User: Which surface of the target does this nanobody cover? The target is a polymerase beta nucleotidyltransferase domain-containing protein from the Terrabacteria group.

Target: MNTPITDPIQARRALLEAELARYVELLREHYHPEQIILFGSLAEGKIHEWSDIDLLIVKDTDQRYLDRIREVLLLLHPRLGVDIVVYTPREFATMKESNLMVQEEIIAKGKVLYERS

Starting nanobody: QVQLVESGGGLVQAGGSLRLSCAASGFTGNTYIIAWFRRAPGKEREFVAAINLLLDSQYYADSVKGRFTISRDHAKNTVSLQMNSLRPEDTAVYYCAAASLITPYLDRAESYDYWGQGTRVTVSA

Structure prediction before any mutation:
Amino acid sequence: MNTPITDPIQARRALLEAELARYVELLREHYHPEQIILFGSLAEGKIHEWSDIDLLIVKDTDQRYLDRIREVLLLLHPRLGVDIVVYTPREFATMKESNLMVQEEIIAKGKVLYERS
Amino acid sequence: QVQLVESGGGLVQAGGSLRLSCAASGFTGNTYIIAWFRRAPGKEREFVAAINLLLDSQYYADSVKGRFTISRDHAKNTVSLQMNSLRPEDTAVYYCAAASLITPYLDRAESYDYWGQGTRVTVSA
């Protein structure tokens, strides 16, 4: 008999992390962003039964904002709740200076999962 | 090519402690999970603990929770299993294994593609 993980919070975290790994691989292979940053409850380790995946993607693109979101969602085909933010490098640099949510939630508490060298 | 080499097994008295190490190399990127499994004579492989390389999240089987600690040394590319309060039923060959994190069944041996050769742990009464 295998001794499975029976803690529902651990099970939720494992599910979220498998889904997140799939997103990281799809984004690196097909979207080619400058950065992928995890934020929110998963980044902070504060997992609840309803926790979702929150991603900020930095991508050098001329697309309108909502077209970026559509392209990413079509690529990822999310199986779980996900919140996607896509900024250009210039937009992200500006937000780092001026936006309190970006400073507190993404810069201070986020985790960089991928960065192009 | 992913390579896993275990070390640190041995004979220990019940109530004692032992630290296993897994030297792990050859990964492409950080979307992998590394786990310890064990096999006692006449039994199937049993999940013990896992750590993912993306977020360093730790997972434990119920039977070892509170007694075993999995950890990662980023500088040495090693994953360690600290085993405290050992019991005779912990006697087994311990294997280090690795798989893609994309697989959500981290506690099933069939999910793992790469395996070490194992290190023997014997806990005497």
């Amino acid at each position: 008999m295998n001794t499975p993980i029976t803690d529902p919070i651990q099970a939720r975290r494992a599910l979220l992390e498998a889904e997140l790994a799939r997103y990281v691989e799809l984004l690196r292979e097909h979207y080619h962003p400058e950065q992928i940053i995890l934020f929110g409850s998963l980044a902070e380790g504060k997992i609840h039964e309803w926790s979702d995946i929150d991603l900020l993607i930095v991508k050098d693109t001329d697309q309108r904002y909502l077209d970026r979101i559509r392209e990413v969602l079509l690529l990822l085909h999310p199986r779980l709740g996900v919140d996607i933010v896509v900024y250009t490098p210039r937009e992200f640099a500006t937000m780092k200076e001026s936006n309190l949510m970006v400073q507190e939630e993404i810069i201070a508490k986020g985790k960089v999962l991928y960065e192009r060298s | 090519q992913v390579q896993l080499v275990e070390s640190g097994g041995g004979l220990v008295q019940a109530g004692g402690s032992l630290r296993l190490s897994c030297a792990a190399s050859g990964f492409t990127g950080n979307t992998y999970i590394i786990a310890w499994f064990r096999r006692a004579p006449g039994k199937e492989r049993e999940f013990v603990a896992a750590i993912n390389l993306l977020l360093d999240s730790q997972y434990y089987a119920d039977s070892v929770k509170g007694r075993f600690t999995i950890s990662r040394d980023h500088a040495k590319n090693t994953v360690s299993l600290q085993m405290n309060s050992l019991r005779p039923e912990d006697t087994a060959v311990y294997y280090c294994a690795a798989a893609s994190l994309i697989t959500p069944y981290l506690d099933r041996a069939e999910s793992y593609d790469y395996w070490g050769q194992g290190t023997r742990v014997t806990v005497s009464a």

Expert: It covers a helix face running from target Q10 to E25, where small alanines lie among charged side chains. It also reaches the loop around target I5 and the strand residues L38, K111 and L113. Numbering is sequential along each chain, not an antibody scheme. The structures, and every verdict on whether binding strengthens, weakens or holds, are computed rather than measured.

User: What do S100R, I102P and L106K do to the nanobody?

Expert: Predicted affinity falls sharply. In CDR3, binder I102 originally rests against target A21, R22 and E25, L106 meets target I5, and S100 grazes target E25. The candidate has no reliable pose, so the cause is unclear. The start remains the baseline.

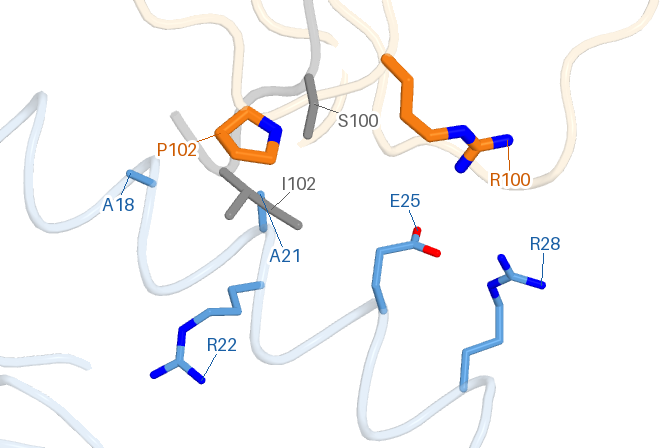
I102P and S100R near target A21, R22 and E25, with old side chains gray, new ones orange and target residues blue. Throughout, dashed lines are the polar contacts of just the one model drawn; a bond that most other predictions lack is treated as absent in the text.

User: What about L101I?

Expert: Predicted affinity rises, making this the baseline. Binder L101 touches target A21, whereas isoleucine finds no lasting partner. Neighboring I102 shifts from target R22 and E25 to A18. That less polar setting may suit it, but the contacts do not clearly explain the gain.

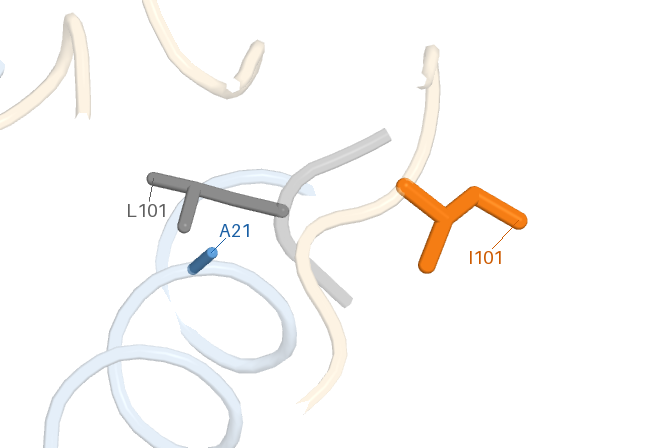
L101I beside target A21.

User: And N30Q, Y59I and L106F?

Expert: They bring a large fall in predicted affinity and are dropped. Binder Q30 loses the hydrogen bond to the target L113 backbone. Binder I59 touches target I5 and Q10 but lacks tyrosine's hydrogen bonds to target A14 and E17. F106 adds contact with target A14, apparently too little to compensate.

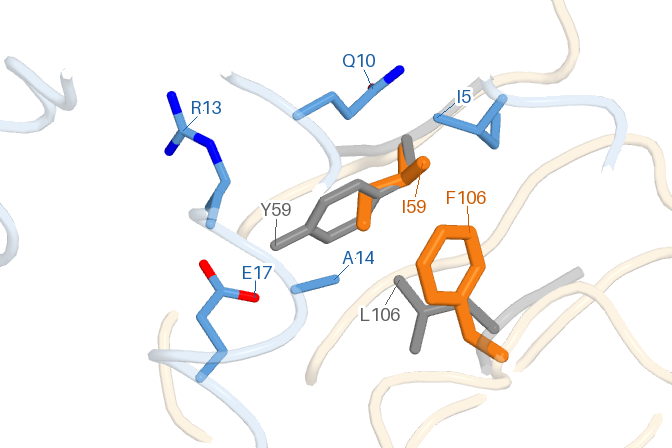
Y59I and L106F with target I5, Q10, A14 and E17.

User: How do N52T, I101L and I102S fare?

Expert: Predicted affinity rises, and all three enter the baseline. Binder T52 keeps the hydrogen bond to target E17 and adds packing there. The restored L101 touches target E17 and A21, while S102 leaves target A18 and A21 to meet R22 and hydrogen-bond to E25. Binder L55 also gains contacts with target E17 and L42. No single mutation can take the credit.

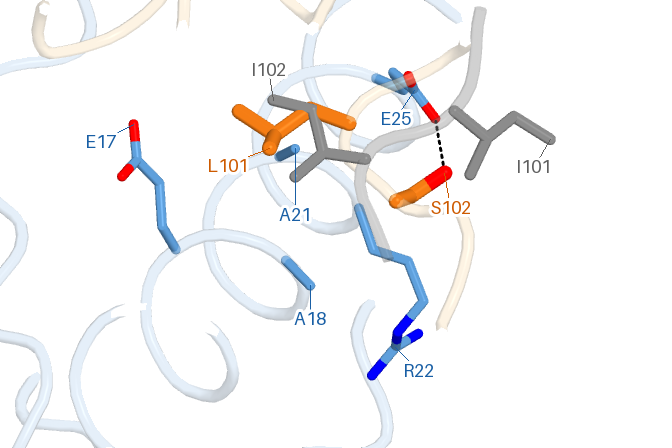
I102S and I101L with target E17, A21, R22 and E25.

User: What does Y59M do?

Expert: Predicted affinity falls, so tyrosine stays. Binder Y59, in CDR2, lies across target I5, Q10, R13 and A14, hydrogen-bonding to E17 and the A14 backbone. Methionine only brushes target Q10, suggesting that a flexible chain cannot replace a broad ring with a hydroxyl.

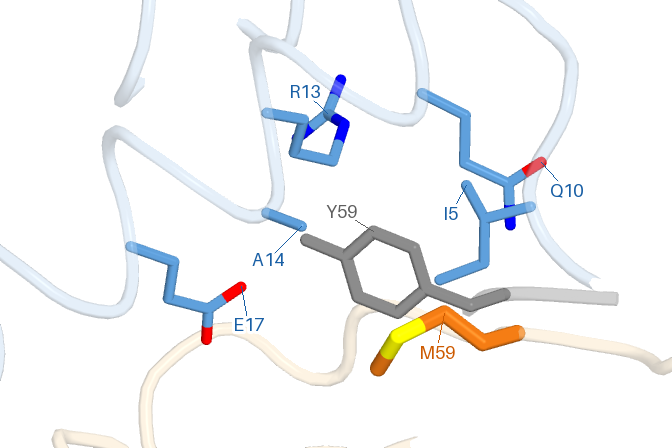
Y59M among target I5, Q10, R13, A14 and E17.

User: What happens with N30Y, L55K and S57Y?

Expert: Predicted affinity falls steeply, and the baseline holds. There, binder N30 bonds to the target L113 backbone, S57 bonds to target E17, and L55 nestles against target L38 and L42. Placing a charge beside those leucines could be costly, though the candidate cannot be placed with confidence.

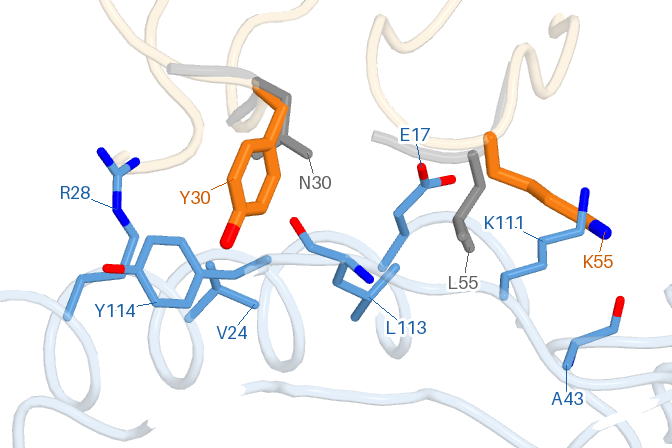
L55K and N30Y laid onto the baseline pose, near target E17, K111 and L113.

User: And L54D, S57R and S102D?

Expert: The fall in predicted affinity is large, so none is kept. No dependable pose emerges. Judging from the baseline, binder D54 would bring charge to target L20, A21 and L113, D102 could repel target E25, and R57 might be too long for serine's place beside target E17.

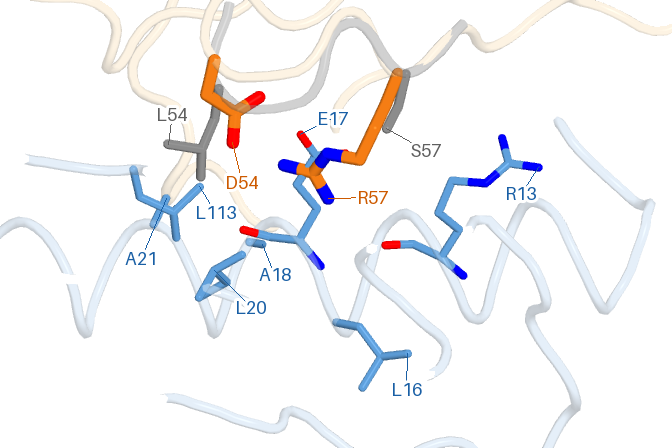
L54D and S57R laid onto the baseline pose, near target E17, L20 and L113.

User: How does L106Y compare?

Expert: Predicted affinity is about level, and leucine stays. The tyrosine keeps contact with target A14 but not I5, and binder Y59 loses part of its hold on the target. The contacts do not explain why this costs so little.

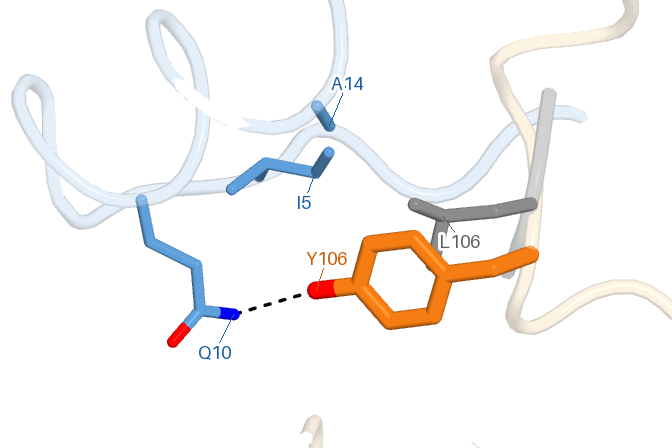
L106Y with target I5, Q10 and A14.

User: What about S57T?

Expert: Predicted affinity hardly moves, leaving the baseline in place. Threonine preserves the hydroxyl and the hydrogen bond to target E17, and adds packing against target R13. Binder Y59 loses contact with both, so gains and losses may cancel.

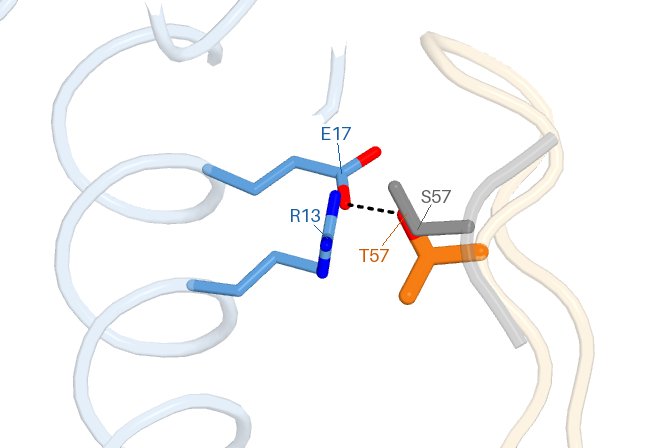
S57T beside target R13 and E17.

User: And L101P?

Expert: Predicted affinity falls, and L101 is retained. Proline still meets target A21 but trades E17 for R22. In CDR1, binder N30 loses its bond to target L113 and T31 leaves target A21 and V24, suggesting that the rigid residue changes how the nanobody sits.

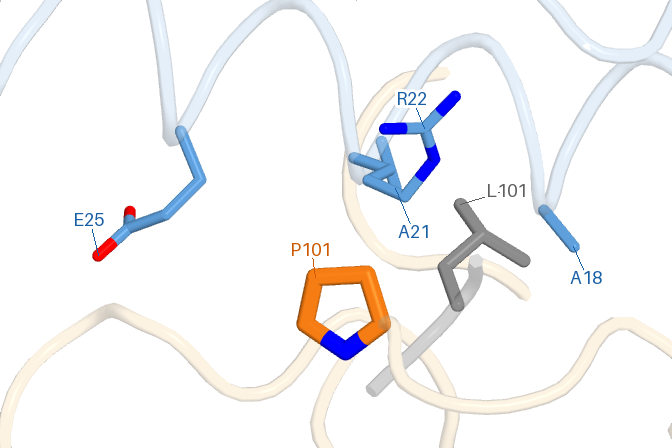
L101P near target A21 and R22, with the old binder laid onto the new pose.

User: What comes of L55F, S57I and Y59W?

Expert: Predicted affinity falls far below the baseline, and the candidate's pose is uncertain. Binder positions 57 and 59 lose the hydroxyls that bond to target E17, and phenylalanine may fit poorly where L55 meets target L38 and L42. These effects cannot be separated.

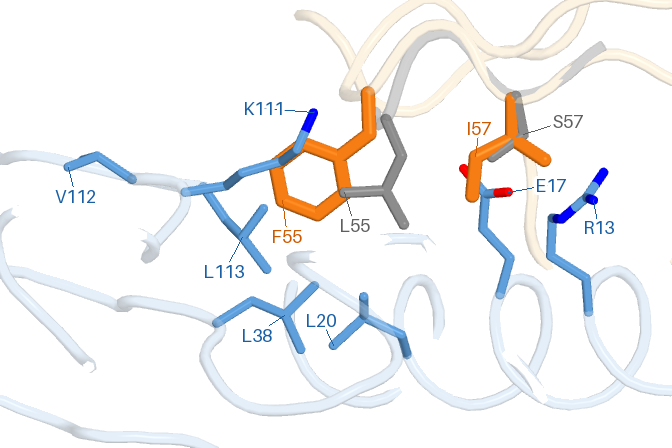
L55F and S57I laid onto the baseline pose, near target R13, E17 and L38.

User: How about L54N, Y59K and S102I?

Expert: This candidate shows a steep fall in predicted affinity and is set aside. It has no trustworthy pose. Binder N54 would put a polar group against target L20 and L113, K59 gives up the ring covering target A14, and I102 cannot make serine's hydrogen bond to target E25.

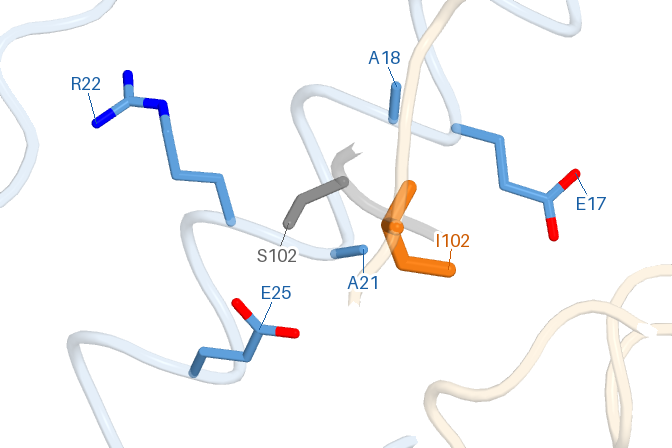
S102I laid onto the baseline pose, near target A21, R22 and E25.

User: And L54F, Y59W and S102R?

Expert: Predicted affinity falls heavily, so the baseline stands. Binder F54 keeps leucine's partners. W59 lies against target R13 and A14 and bonds to the Q10 backbone, but loses tyrosine's hydrogen bonds. Binder R102 merely skims target A18 and E25, forming no salt bridge in place of serine's hydrogen bond.

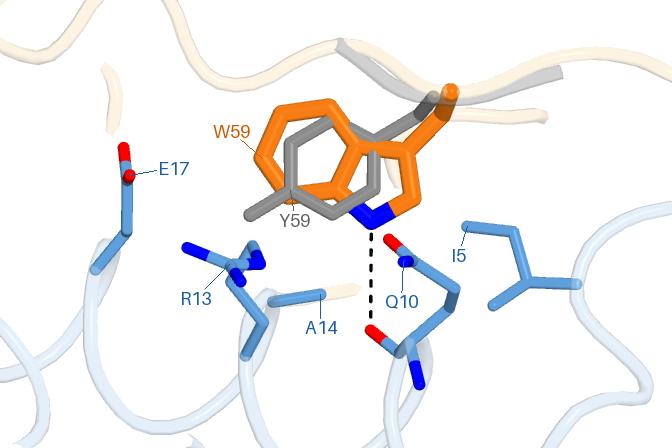
Y59W with target Q10, R13, A14 and E17.

User: What does L54V do alone?

Expert: Predicted affinity falls sharply, and leucine stays. Binder L54 spans target L20, A21 and L113, while valine reaches only L113. The backbone bond from binder L55 to target E17 also disappears. Both side chains are hydrophobic, so reach and shape seem to matter here.

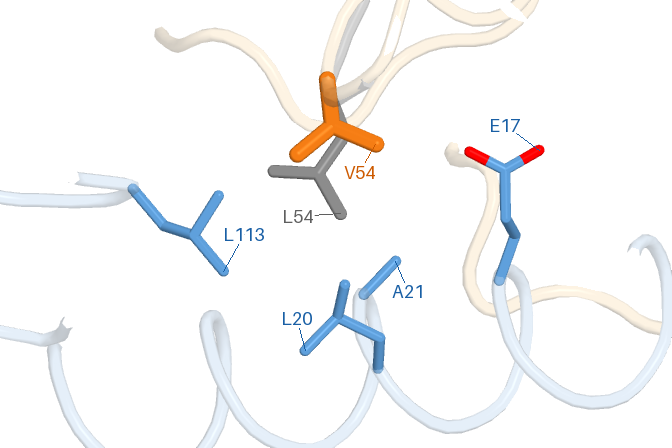
L54V with target E17, L20, A21 and L113.

User: What about Q58T, S102I and L106P?

Expert: Predicted affinity rises, and this candidate becomes the baseline. Binder I102 gives up serine's bond to target E25 to lie against E17, A18 and A21, and binder P104 gains contact with target A18. P106 keeps leucine's contacts with target I5 and A14, while the backbone bond at binder position 58 moves from target R13 to Q10. Better nonpolar cover of the helix may outweigh losses such as binder Y59's bond to target E17, but no mutation is isolated.

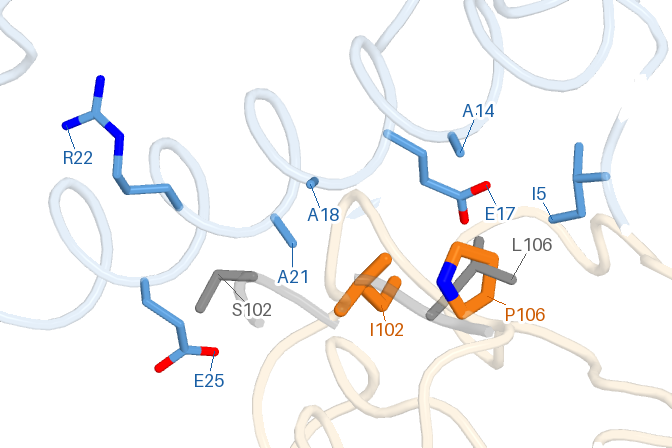
S102I and L106P with target I5, A14, A18 and A21.

User: How do T52R, I102L and D107N fare?

Expert: Predicted affinity falls a long way, and none carries forward. Binder R52 forms a salt bridge with target E17, but binder L55 loses its backbone bond there and its packing against target L20 and L42. L102 only grazes target A18, and N107 swaps packing against target P4 and I5 for a bond to the T3 backbone. The charge pair apparently cannot repay the lost fit.

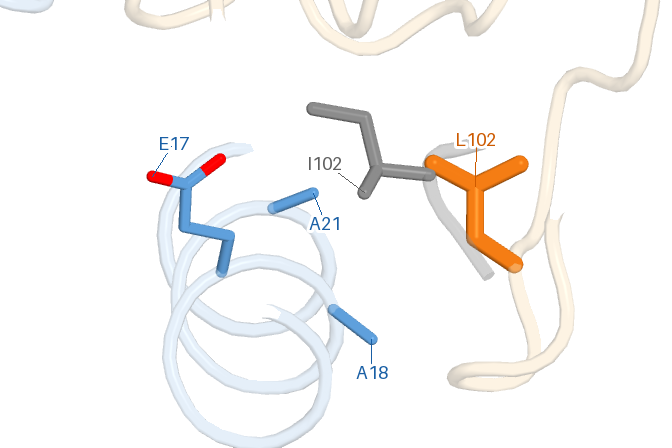
I102L with target E17, A18 and A21.

User: And I102P?

Expert: Predicted affinity falls, so isoleucine stays. Proline keeps target A18 and A21 and exchanges E17 for R22. As with L101P, binder N30 and T31 lose contacts, which suggests that proline in this stretch of CDR3 unsettles CDR1's seating.

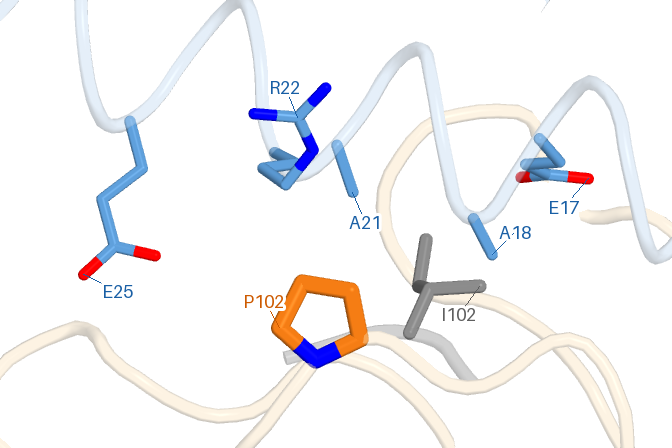
I102P with target E17, A18, A21 and R22.

User: Which design ranks highest overall?

Expert: The candidate made by Q58T, S102I and L106P, whose predicted affinity is far above the start's and whose interface is confidently modelled. With L101 and I102 restored, its net mutations are N52T, Q58T and L106P.

Final nanobody: QVQLVESGGGLVQAGGSLRLSCAASGFTGNTYIIAWFRRAPGKEREFVAAITLLLDSTYYADSVKGRFTISRDHAKNTVSLQMNSLRPEDTAVYYCAAASLITPYPDRAESYDYWGQGTRVTVSA

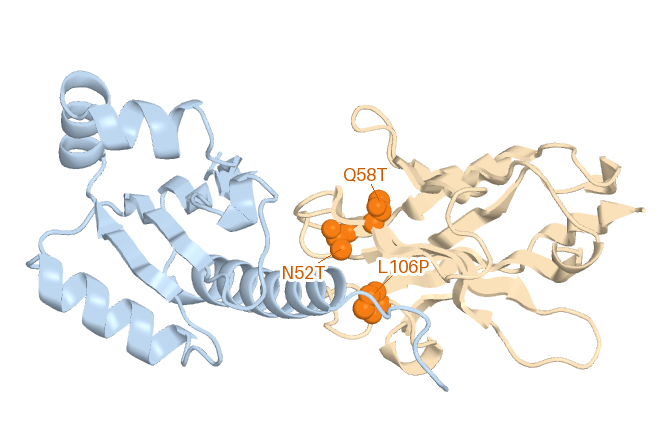
The final complex, target pale blue and binder pale orange, with side chains that differ from the start as orange spheres.

User: What does this target want from a binder?

Expert: The predictions favor a CDR2 that pairs hydrophobic fit with compact hydrogen-bonding groups. That means binder L54 and L55 against the patch formed by target L20, L38, L42 and L113, threonine at 52 and serine or threonine at 57 bonding to target E17, and Y59 over target Q10 and A14.

In CDR3, they favor aliphatic side chains at 101 and 102 near target A18 and A21, although serine at 102 also appears in an improved candidate. Binder position 106 accommodates leucine, tyrosine or proline beside target A14. In CDR1, the best design keeps N30 bonded to the target L113 backbone and T31 to target E25.

The clearest things to avoid in the binder, each shown by a single mutation, are valine at 54, methionine at 59 and proline at 101 or 102. Charged or polar replacements for L54 and L55, and bulky residues at 52 or 57, also accompany lower predicted affinity, though only in combination with other mutations.